# Design review: a minibinder for a Prosthecochloris rhodanese domain

## The starting design

The design under review is a 65-residue minibinder directed at a rhodanese domain protein from Prosthecochloris. All structures and binding effects described here are computed, and none has been measured.

Target sequence: MLENFFKPPDPLAFTERMVEHSFSVPNISTAELETLIAQKAPIVLFDVRQQEEYDTSHIQGAIHLDPRISKDDFIAAHKKKCQEKHLVFYCSVGHRSSEMIAKLDECRKQTEASACSNLKGGIFRWYNEGRPVVTGNGVTDAIHEYNALWAMMIKKRKP

Starting binder: QSKLEKILEKTLKKLKELAKKGENSEELLKEMSIFYNIFEEEAKKEGDKKEFKEMMKEFLKFLFP

The two are predicted to dock like this:
Amino acid sequence: MLENFFKPPDPLAFTERMVEHSFSVPNISTAELETLIAQKAPIVLFDVRQQEEYDTSHIQGAIHLDPRISKDDFIAAHKKKCQEKHLVFYCSVGHRSSEMIAKLDECRKQTEASACSNLKGGIFRWYNEGRPVVTGNGVTDAIHEYNALWAMMIKKRKP
Amino acid sequence: QSKLEKILEKTLKKLKELAKKGENSEELLKEMSIFYNIFEEEAKKEGDKKEFKEMMKEFLKFLFP
């Protein structure tokens, strides 16, 4: 018991809680997303990272979405695809994707989606749990770390 | 500027310095755990205040642009 009080917190779990305190947006877990994918549920998955991050690896089926896209441009480009779908947005840790959902302001109404959710813990949580990530060439163990702080949140896979 | 904002600014400055070094993962984790404890305690007191949420968003923007 006492040993656990002095251990540093899990940096990713801490970041997840901080994001959840900062944004009033719906979340789903990586396990829930896995279930939706396995059931072939009507989802649209958006990767809200920079192109370089997406190209390094992403969750299979994810559509790349520039984090700086305006609300109007998002609606113009994606509204038809999103109708009656569960939209799932993710980034590295959930921050940029939560910002995106908040930017869309009443995301369900704007897209006529059935739900709009942030992936809790982003692709880092997905990756740390051993779940598959891909490029155009198939499954990979690569993950874009960006900087040393972000790298602390990744459980590196052995070569 | 609030007391919490001053603490967060100090912590952010230190985290940025440590991130530039690149090889101080243990020191980064230690500093984040200090910030974590402060954040959790202040969130219990001020978690619903608009000011607190906006400050946290700015902090997240520095860490995860």
């Amino acid at each position: 018991m006492l040993e656990n009080f002095f251990k540093p917190p899990d940096p990713l779990a801490f970041t997840e809680r901080m994001v959840e305190h900062s944004f009033s947006v719906p979340n789903i877990s990586t396990a829930e997303l896995e279930t939706l994918i396995a059931q072939k549920a009507p989802i649209v998955l958006f990767d809200v990272r920079q192109q370089e991050e997406y190209d390094t690896s992403h969750i299979q089926g994810a559509i790349h979405l520039d984090p700086r896209i305006s609300k109007d441009d998002f609606i113009a480009a994606h509204k038809k695809k999103c109708q009656e779908k569960h939209l799932v947005f993710y980034c590295s840790v959930g921050h940029r994707s939560s910002e995106m959902i908040a930017k869309l302001d009443e995301c369900r109404k704007q897209t006529e989606a059935s739900a709009c959710s942030n992936l809790k813990g982003g692709i880092f949580r997905w990756y740390n749990e051993g779940r598959p990530v891909v490029t155009g060439n198939g499954v990979t163990d690569a993950i874009h770390e960006y900087n040393a702080l972000w790298a602390m949140m990744i459980k590196k896979r052995k070569p | 500027q609030s007391k919490l904002e001053k603490i967060l600014e100090k912590t952010l400055k230190k985290l940025k310095e440590l991130a530039k070094k690149g090889e101080n993962s243990e020191e980064l984790l230690k500093e984040m755990s200090i910030f974590y404890n402060i954040f959790e305690e202040e969130a219990k007191k001020e978690g619903d205040k608009k000011e607190f949420k906006e400050m946290m968003k700015e902090f997240l923007k520095f860490l995860f642009p």

The binder presents its second and third helices to the target. On helix 2, Leu28 and Leu29 lie against target Met152, while Met32, Phe35, Tyr36 and Phe39 gather around target Phe14. Binder Tyr36 and Glu40 make polar contacts with target Arg17.

On helix 3, binder Leu60 rests on target Met18, Val19 and His95, and Leu63 meets target Leu149 and Trp150. Just past the helix, binder Phe64 sits among target Thr15, Val93, His95, Trp150 and Met153.

Each mutant is built on the best design so far, called the incumbent, and compared with it. Changes are always to the binder.

## Along helices 2 and 3

Per the model, Leu28 to Ile probably does not alter affinity. On helix 2, leucine touches target Ala148 and Met152, whereas isoleucine keeps only Met152. The Ala148 contact appears dispensable, and the starting design remains the incumbent.

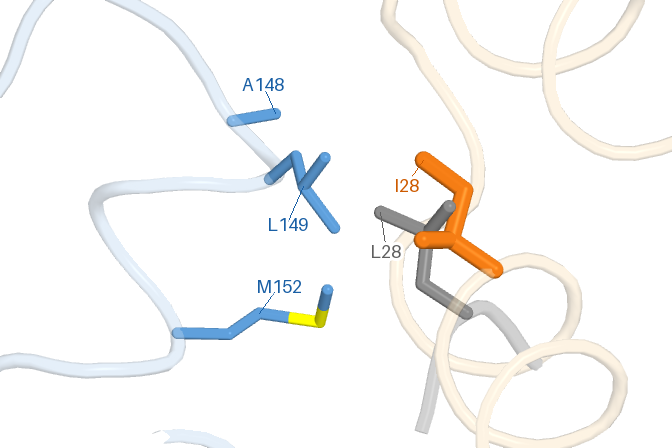
Leu28 to Ile beside target Ala148, Leu149 and Met152, with the old side chain in gray, the new one in orange and target residues in blue. Here and below, any dashes link polar atoms that lie close in one sampled model; some don't hold up in repeat predictions, and the text doesn't count them.

The binder with Tyr36 to Asp should bind about as avidly as the incumbent. Tyrosine lies against target Pro9 and Phe14 and hydrogen-bonds to Arg17. Aspartate gives up Pro9, keeps Phe14 and forms a salt bridge with Arg17, which may offset the lost ring. Tyr36 stays.

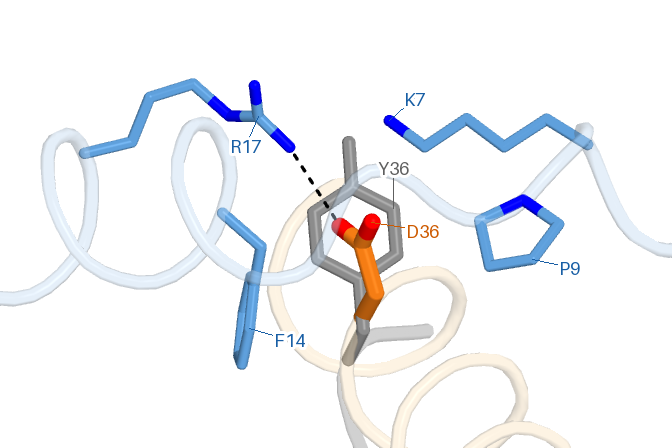
Tyr36 to Asp, with target Lys7, Pro9, Phe14 and Arg17.

With Ser25 to Thr, predicted affinity is maintained. Both side chains only graze target Met152 from helix 2, so the added methyl group seems to have little to act on. The change is dropped.

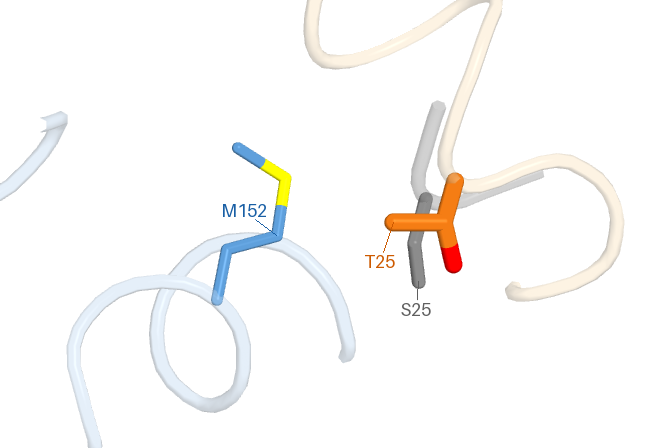
Ser25 to Thr beside target Met152.

Lys53 to Gln seems, in the model, to leave affinity intact. On helix 3, lysine just brushes target His21, Ser22 and Ser24, while glutamine hydrogen-bonds to the His21 backbone. Such a bond may gain little if it merely replaces one to water. Lys53 stays.

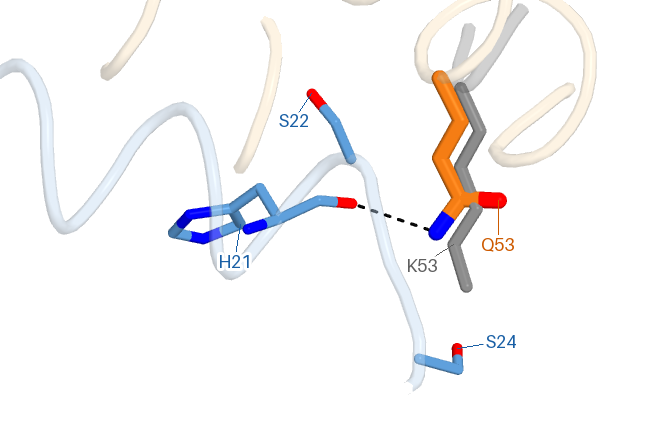
Lys53 to Gln, with target His21, Ser22 and Ser24.

By the calculation, Leu29 to Val probably makes no difference to affinity. Leucine reaches target Pro8, Pro11 and Met152, but the shorter valine hardly reaches even Met152. That packing appears to count for little in this design, and the incumbent stands.

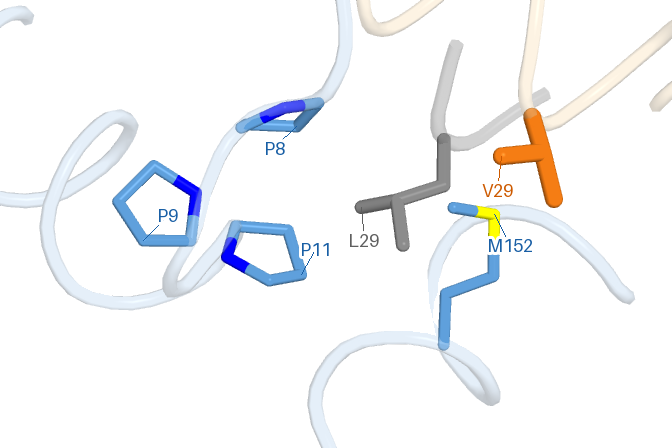
Leu29 to Val, with target Pro8, Pro9, Pro11 and Met152.

## The target's N-terminal segment and the Trp150 region

The binder with Ser33 to Phe should bind more avidly than the incumbent. From helix 2, serine touches target Pro8 and Pro9, whereas phenylalanine spans Phe5, Pro9 and Phe14. Aromatic rings pack well against prolines and one another, so the gain plausibly comes from covering this nonpolar patch.

Other contacts shift too: binder Leu29 gains target Leu149, while binder Phe35 and Phe39 lose target Met18. This mutant becomes the incumbent.

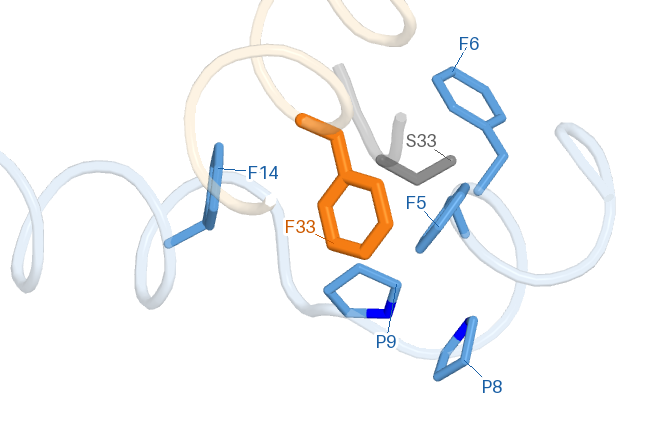
Ser33 to Phe, with target Phe5, Phe6, Pro8, Pro9 and Phe14.

For Phe33 to His together with Phe64 to Ile, predicted affinity is much worse. Histidine retains target Pro9 but loses Phe5 and Phe14. Isoleucine keeps only target Trp150, giving up Thr15, Val93, His95 and Met153 along with a backbone hydrogen bond to His95. Either loss of packing could be responsible, and both phenylalanines stay.

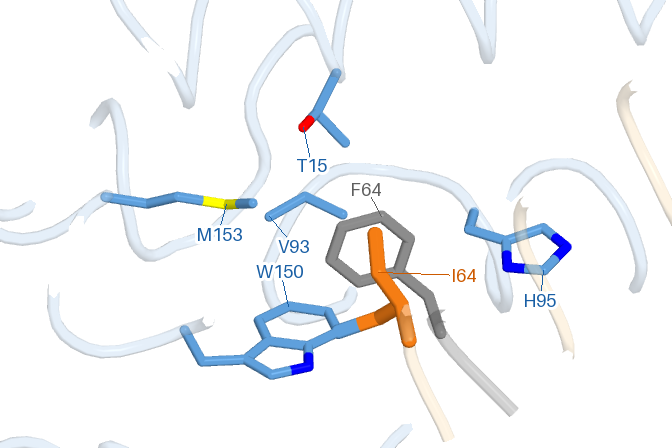
Phe64 to Ile, with target Thr15, Val93, His95, Trp150 and Met153.

Leu63 to Phe seems to enhance computed affinity. In the incumbent, this helix 3 leucine makes a backbone hydrogen bond to target Trp150 but no longer packs against Leu149. Phenylalanine keeps the bond and restores the Leu149 contact, probably because its larger nonpolar surface closes the gap. Phe63 joins Phe33 in the new incumbent.

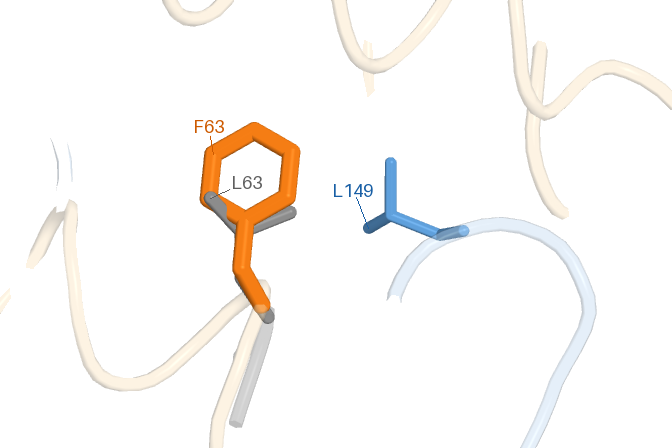
Leu63 to Phe beside target Leu149.

## Around target Phe14 and His95

Per the model, Met32 to Gln with Phe39 to Ile probably lowers affinity sharply. On helix 2, Met32 lies against target Phe14, Met18 and Leu149, while glutamine only skims Thr15, Leu149 and Met153. At position 39, isoleucine trades target His21 for Phe14 and Met18. A polar amide in methionine's nonpolar seat is a likely cost, though this pair cannot separate the effects. Neither change is kept.

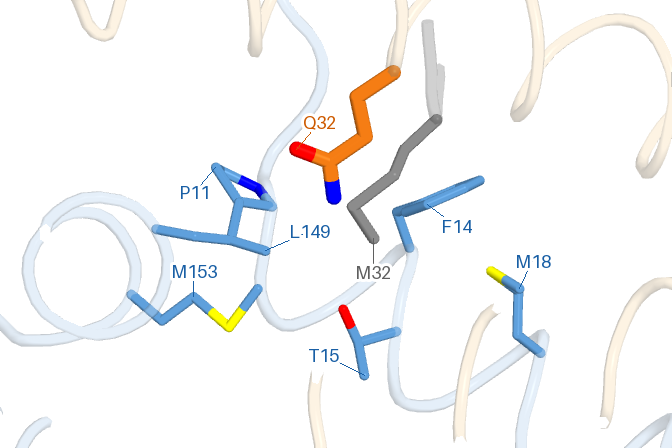
Met32 to Gln, with target Pro11, Phe14, Thr15, Met18, Leu149 and Met153.

The binder with Met32 to Ser alone should bind far less avidly than the incumbent. Serine still touches target Phe14 but loses Met18 and Leu149, and binder Lys61 loses its salt bridge to target Glu99. Position 32 is now isolated, and the result suggests that it needs a long nonpolar side chain to fill the space between these target helices. Met32 stays.

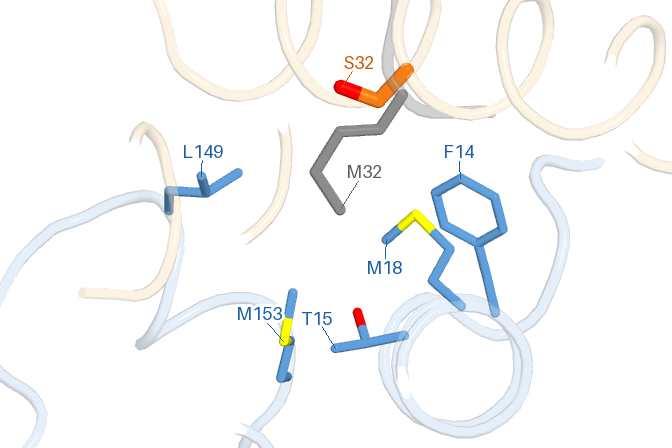
Met32 to Ser, with target Phe14, Thr15, Met18, Leu149 and Met153.

With Lys30 to Tyr and Phe64 to Leu, predicted affinity falls steeply. On helix 2, tyrosine adds target Phe5 to lysine's contact with Phe6. Leucine keeps target Trp150 and the backbone bond to His95, but stops packing against Thr15, Val93, His95 and Met153. As with isoleucine, an underfilled pocket is the likelier explanation, although Tyr30 is not cleared. The pair is dropped.

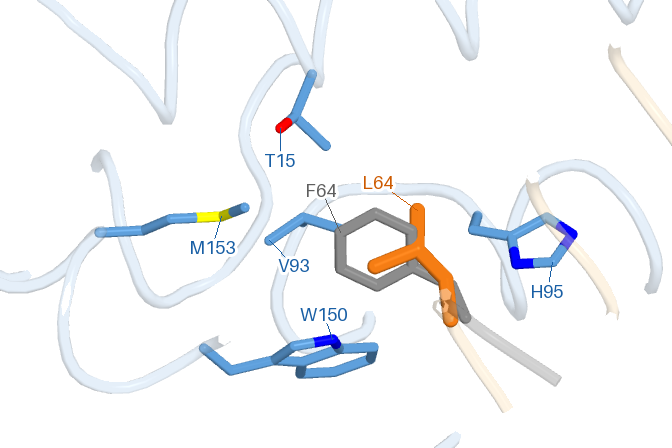
Phe64 to Leu, with target Thr15, Val93, His95, Trp150 and Met153.

Tyr36 to Glu seems to diminish modelled affinity greatly. Tyrosine now lies across target Phe14, Arg17 and Met18 and hydrogen-bonds to Arg17. Glutamate keeps Phe14 and forms a salt bridge with Arg17, but abandons Met18.

Aspartate made similar contacts in the starting design at no evident cost. Tyrosine did not touch target Met18 there, so the ring may have become more important as the interface shifted. The two acids are not compared on the same background, which leaves this uncertain. Tyr36 stays.

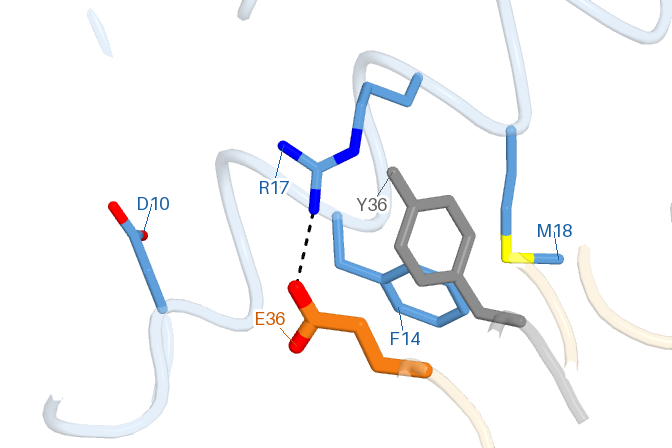
Tyr36 to Glu, with target Asp10, Phe14, Arg17 and Met18.

## The Lys7 edge and the central hydrophobic surface

By the calculation, Glu26 to Tyr with Phe64 to Trp probably lowers affinity. On helix 2, glutamate touches target Met152 and forms a salt bridge with Lys7, whereas tyrosine lies against Phe6 and Met152. Tryptophan keeps all of Phe64's contacts. The larger ring may fit less comfortably, or Tyr26 may be at fault, and the contacts do not settle it. The incumbent stands.

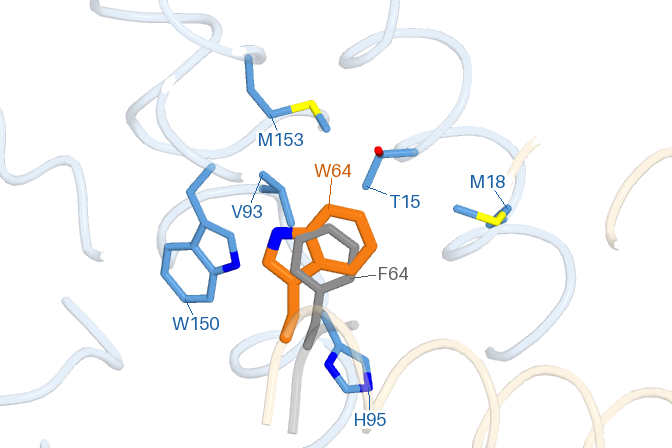
Phe64 to Trp, with target Thr15, Met18, Val93, His95, Trp150 and Met153.

The binder with Glu26 to Arg and Phe63 to Tyr should bind far less avidly than the incumbent. Arginine keeps target Met152 but loses Lys7, whose positive charge may repel it. Tyrosine preserves the contacts with target Leu149 and Trp150, though its hydroxyl could be costly in a nonpolar setting. Neither explanation is tested alone, and neither change is kept.

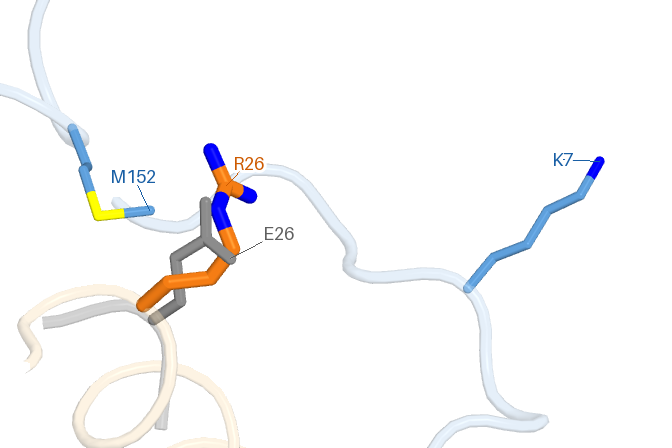
Glu26 to Arg, with target Lys7 and Met152.

For Glu26 to Asp with Leu60 to Met, predicted affinity improves. Aspartate loses the salt bridge to target Lys7 and only grazes Met152. Methionine keeps target Met18 and His95 but loses Val19. Binder Phe64 also gives up target Met153 and its backbone bond to His95, and the binder's Lys61 parts from target Glu99.

These losses do not explain the gain, and neither change can take sole credit. They do suggest that losing the Lys7 salt bridge is not enough to account for the previous two results. Both changes enter the incumbent.

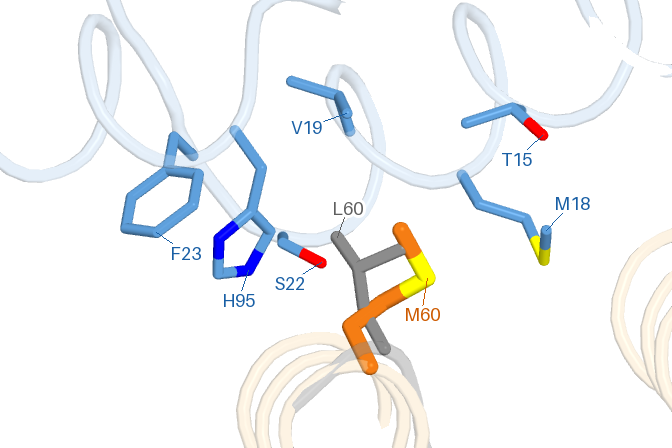
Leu60 to Met, with target Thr15, Met18, Val19, Ser22, Phe23 and His95.

Tyr36 to Glu, applied to this incumbent, seems to diminish predicted affinity greatly. Tyrosine lies against target Phe14, Arg17 and Met18, now without a hydrogen bond, which points to packing as its main role. The mutant cannot be placed reliably on the target, so glutamate's contacts are unknown. Tyr36 stays.

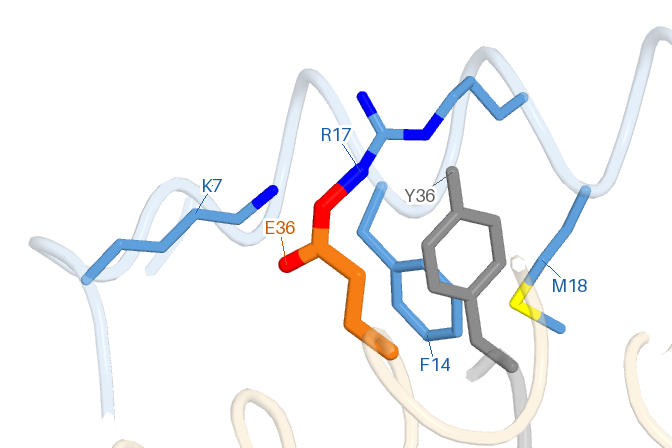
Tyr36 to Glu, with target Lys7, Phe14, Arg17 and Met18.

## The resulting design

The best design overall carries Glu26 to Asp, Ser33 to Phe, Leu60 to Met and Leu63 to Phe. It is predicted to bind far better than the starting design, and its interface is modelled with confidence.

Final binder: QSKLEKILEKTLKKLKELAKKGENSDELLKEMFIFYNIFEEEAKKEGDKKEFKEMMKEFMKFFFP

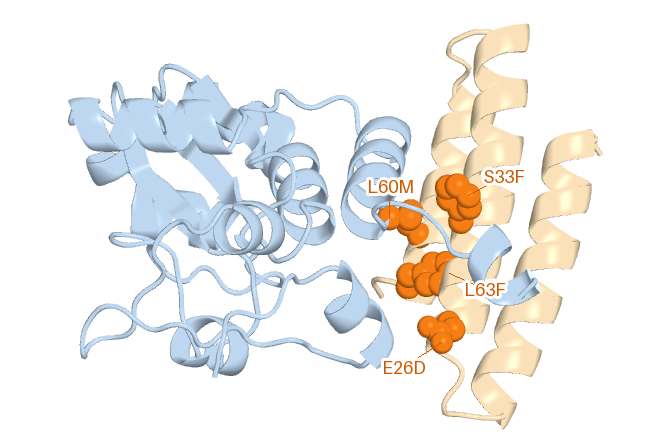
The whole final complex, with the target in pale blue, the binder in pale orange and the side chains that differ from the start as orange spheres.

## What the target wants

The predictions favor broad nonpolar coverage of target Phe14, Met18 and Leu149 and the neighboring prolines. On the binder, that means a long nonpolar side chain such as methionine at 32, phenylalanine at 33 and 63, and tyrosine at 36. Each of these preferences rests on a single change.

They also favor keeping binder Phe64 among target Thr15, Val93, His95 and Trp150. Isoleucine, leucine and tryptophan all fare worse there, though always alongside another change. Binder Asp26 and Met60 are favored as a pair.

Binder positions 25, 28, 29 and 53 tolerate modest substitutions in the starting design, and new polar contacts bring no clear predicted gain of their own. The predictions argue against a small or polar residue at 32, an aliphatic replacement at 64, and trading the ring at 36 for glutamate once it covers target Met18.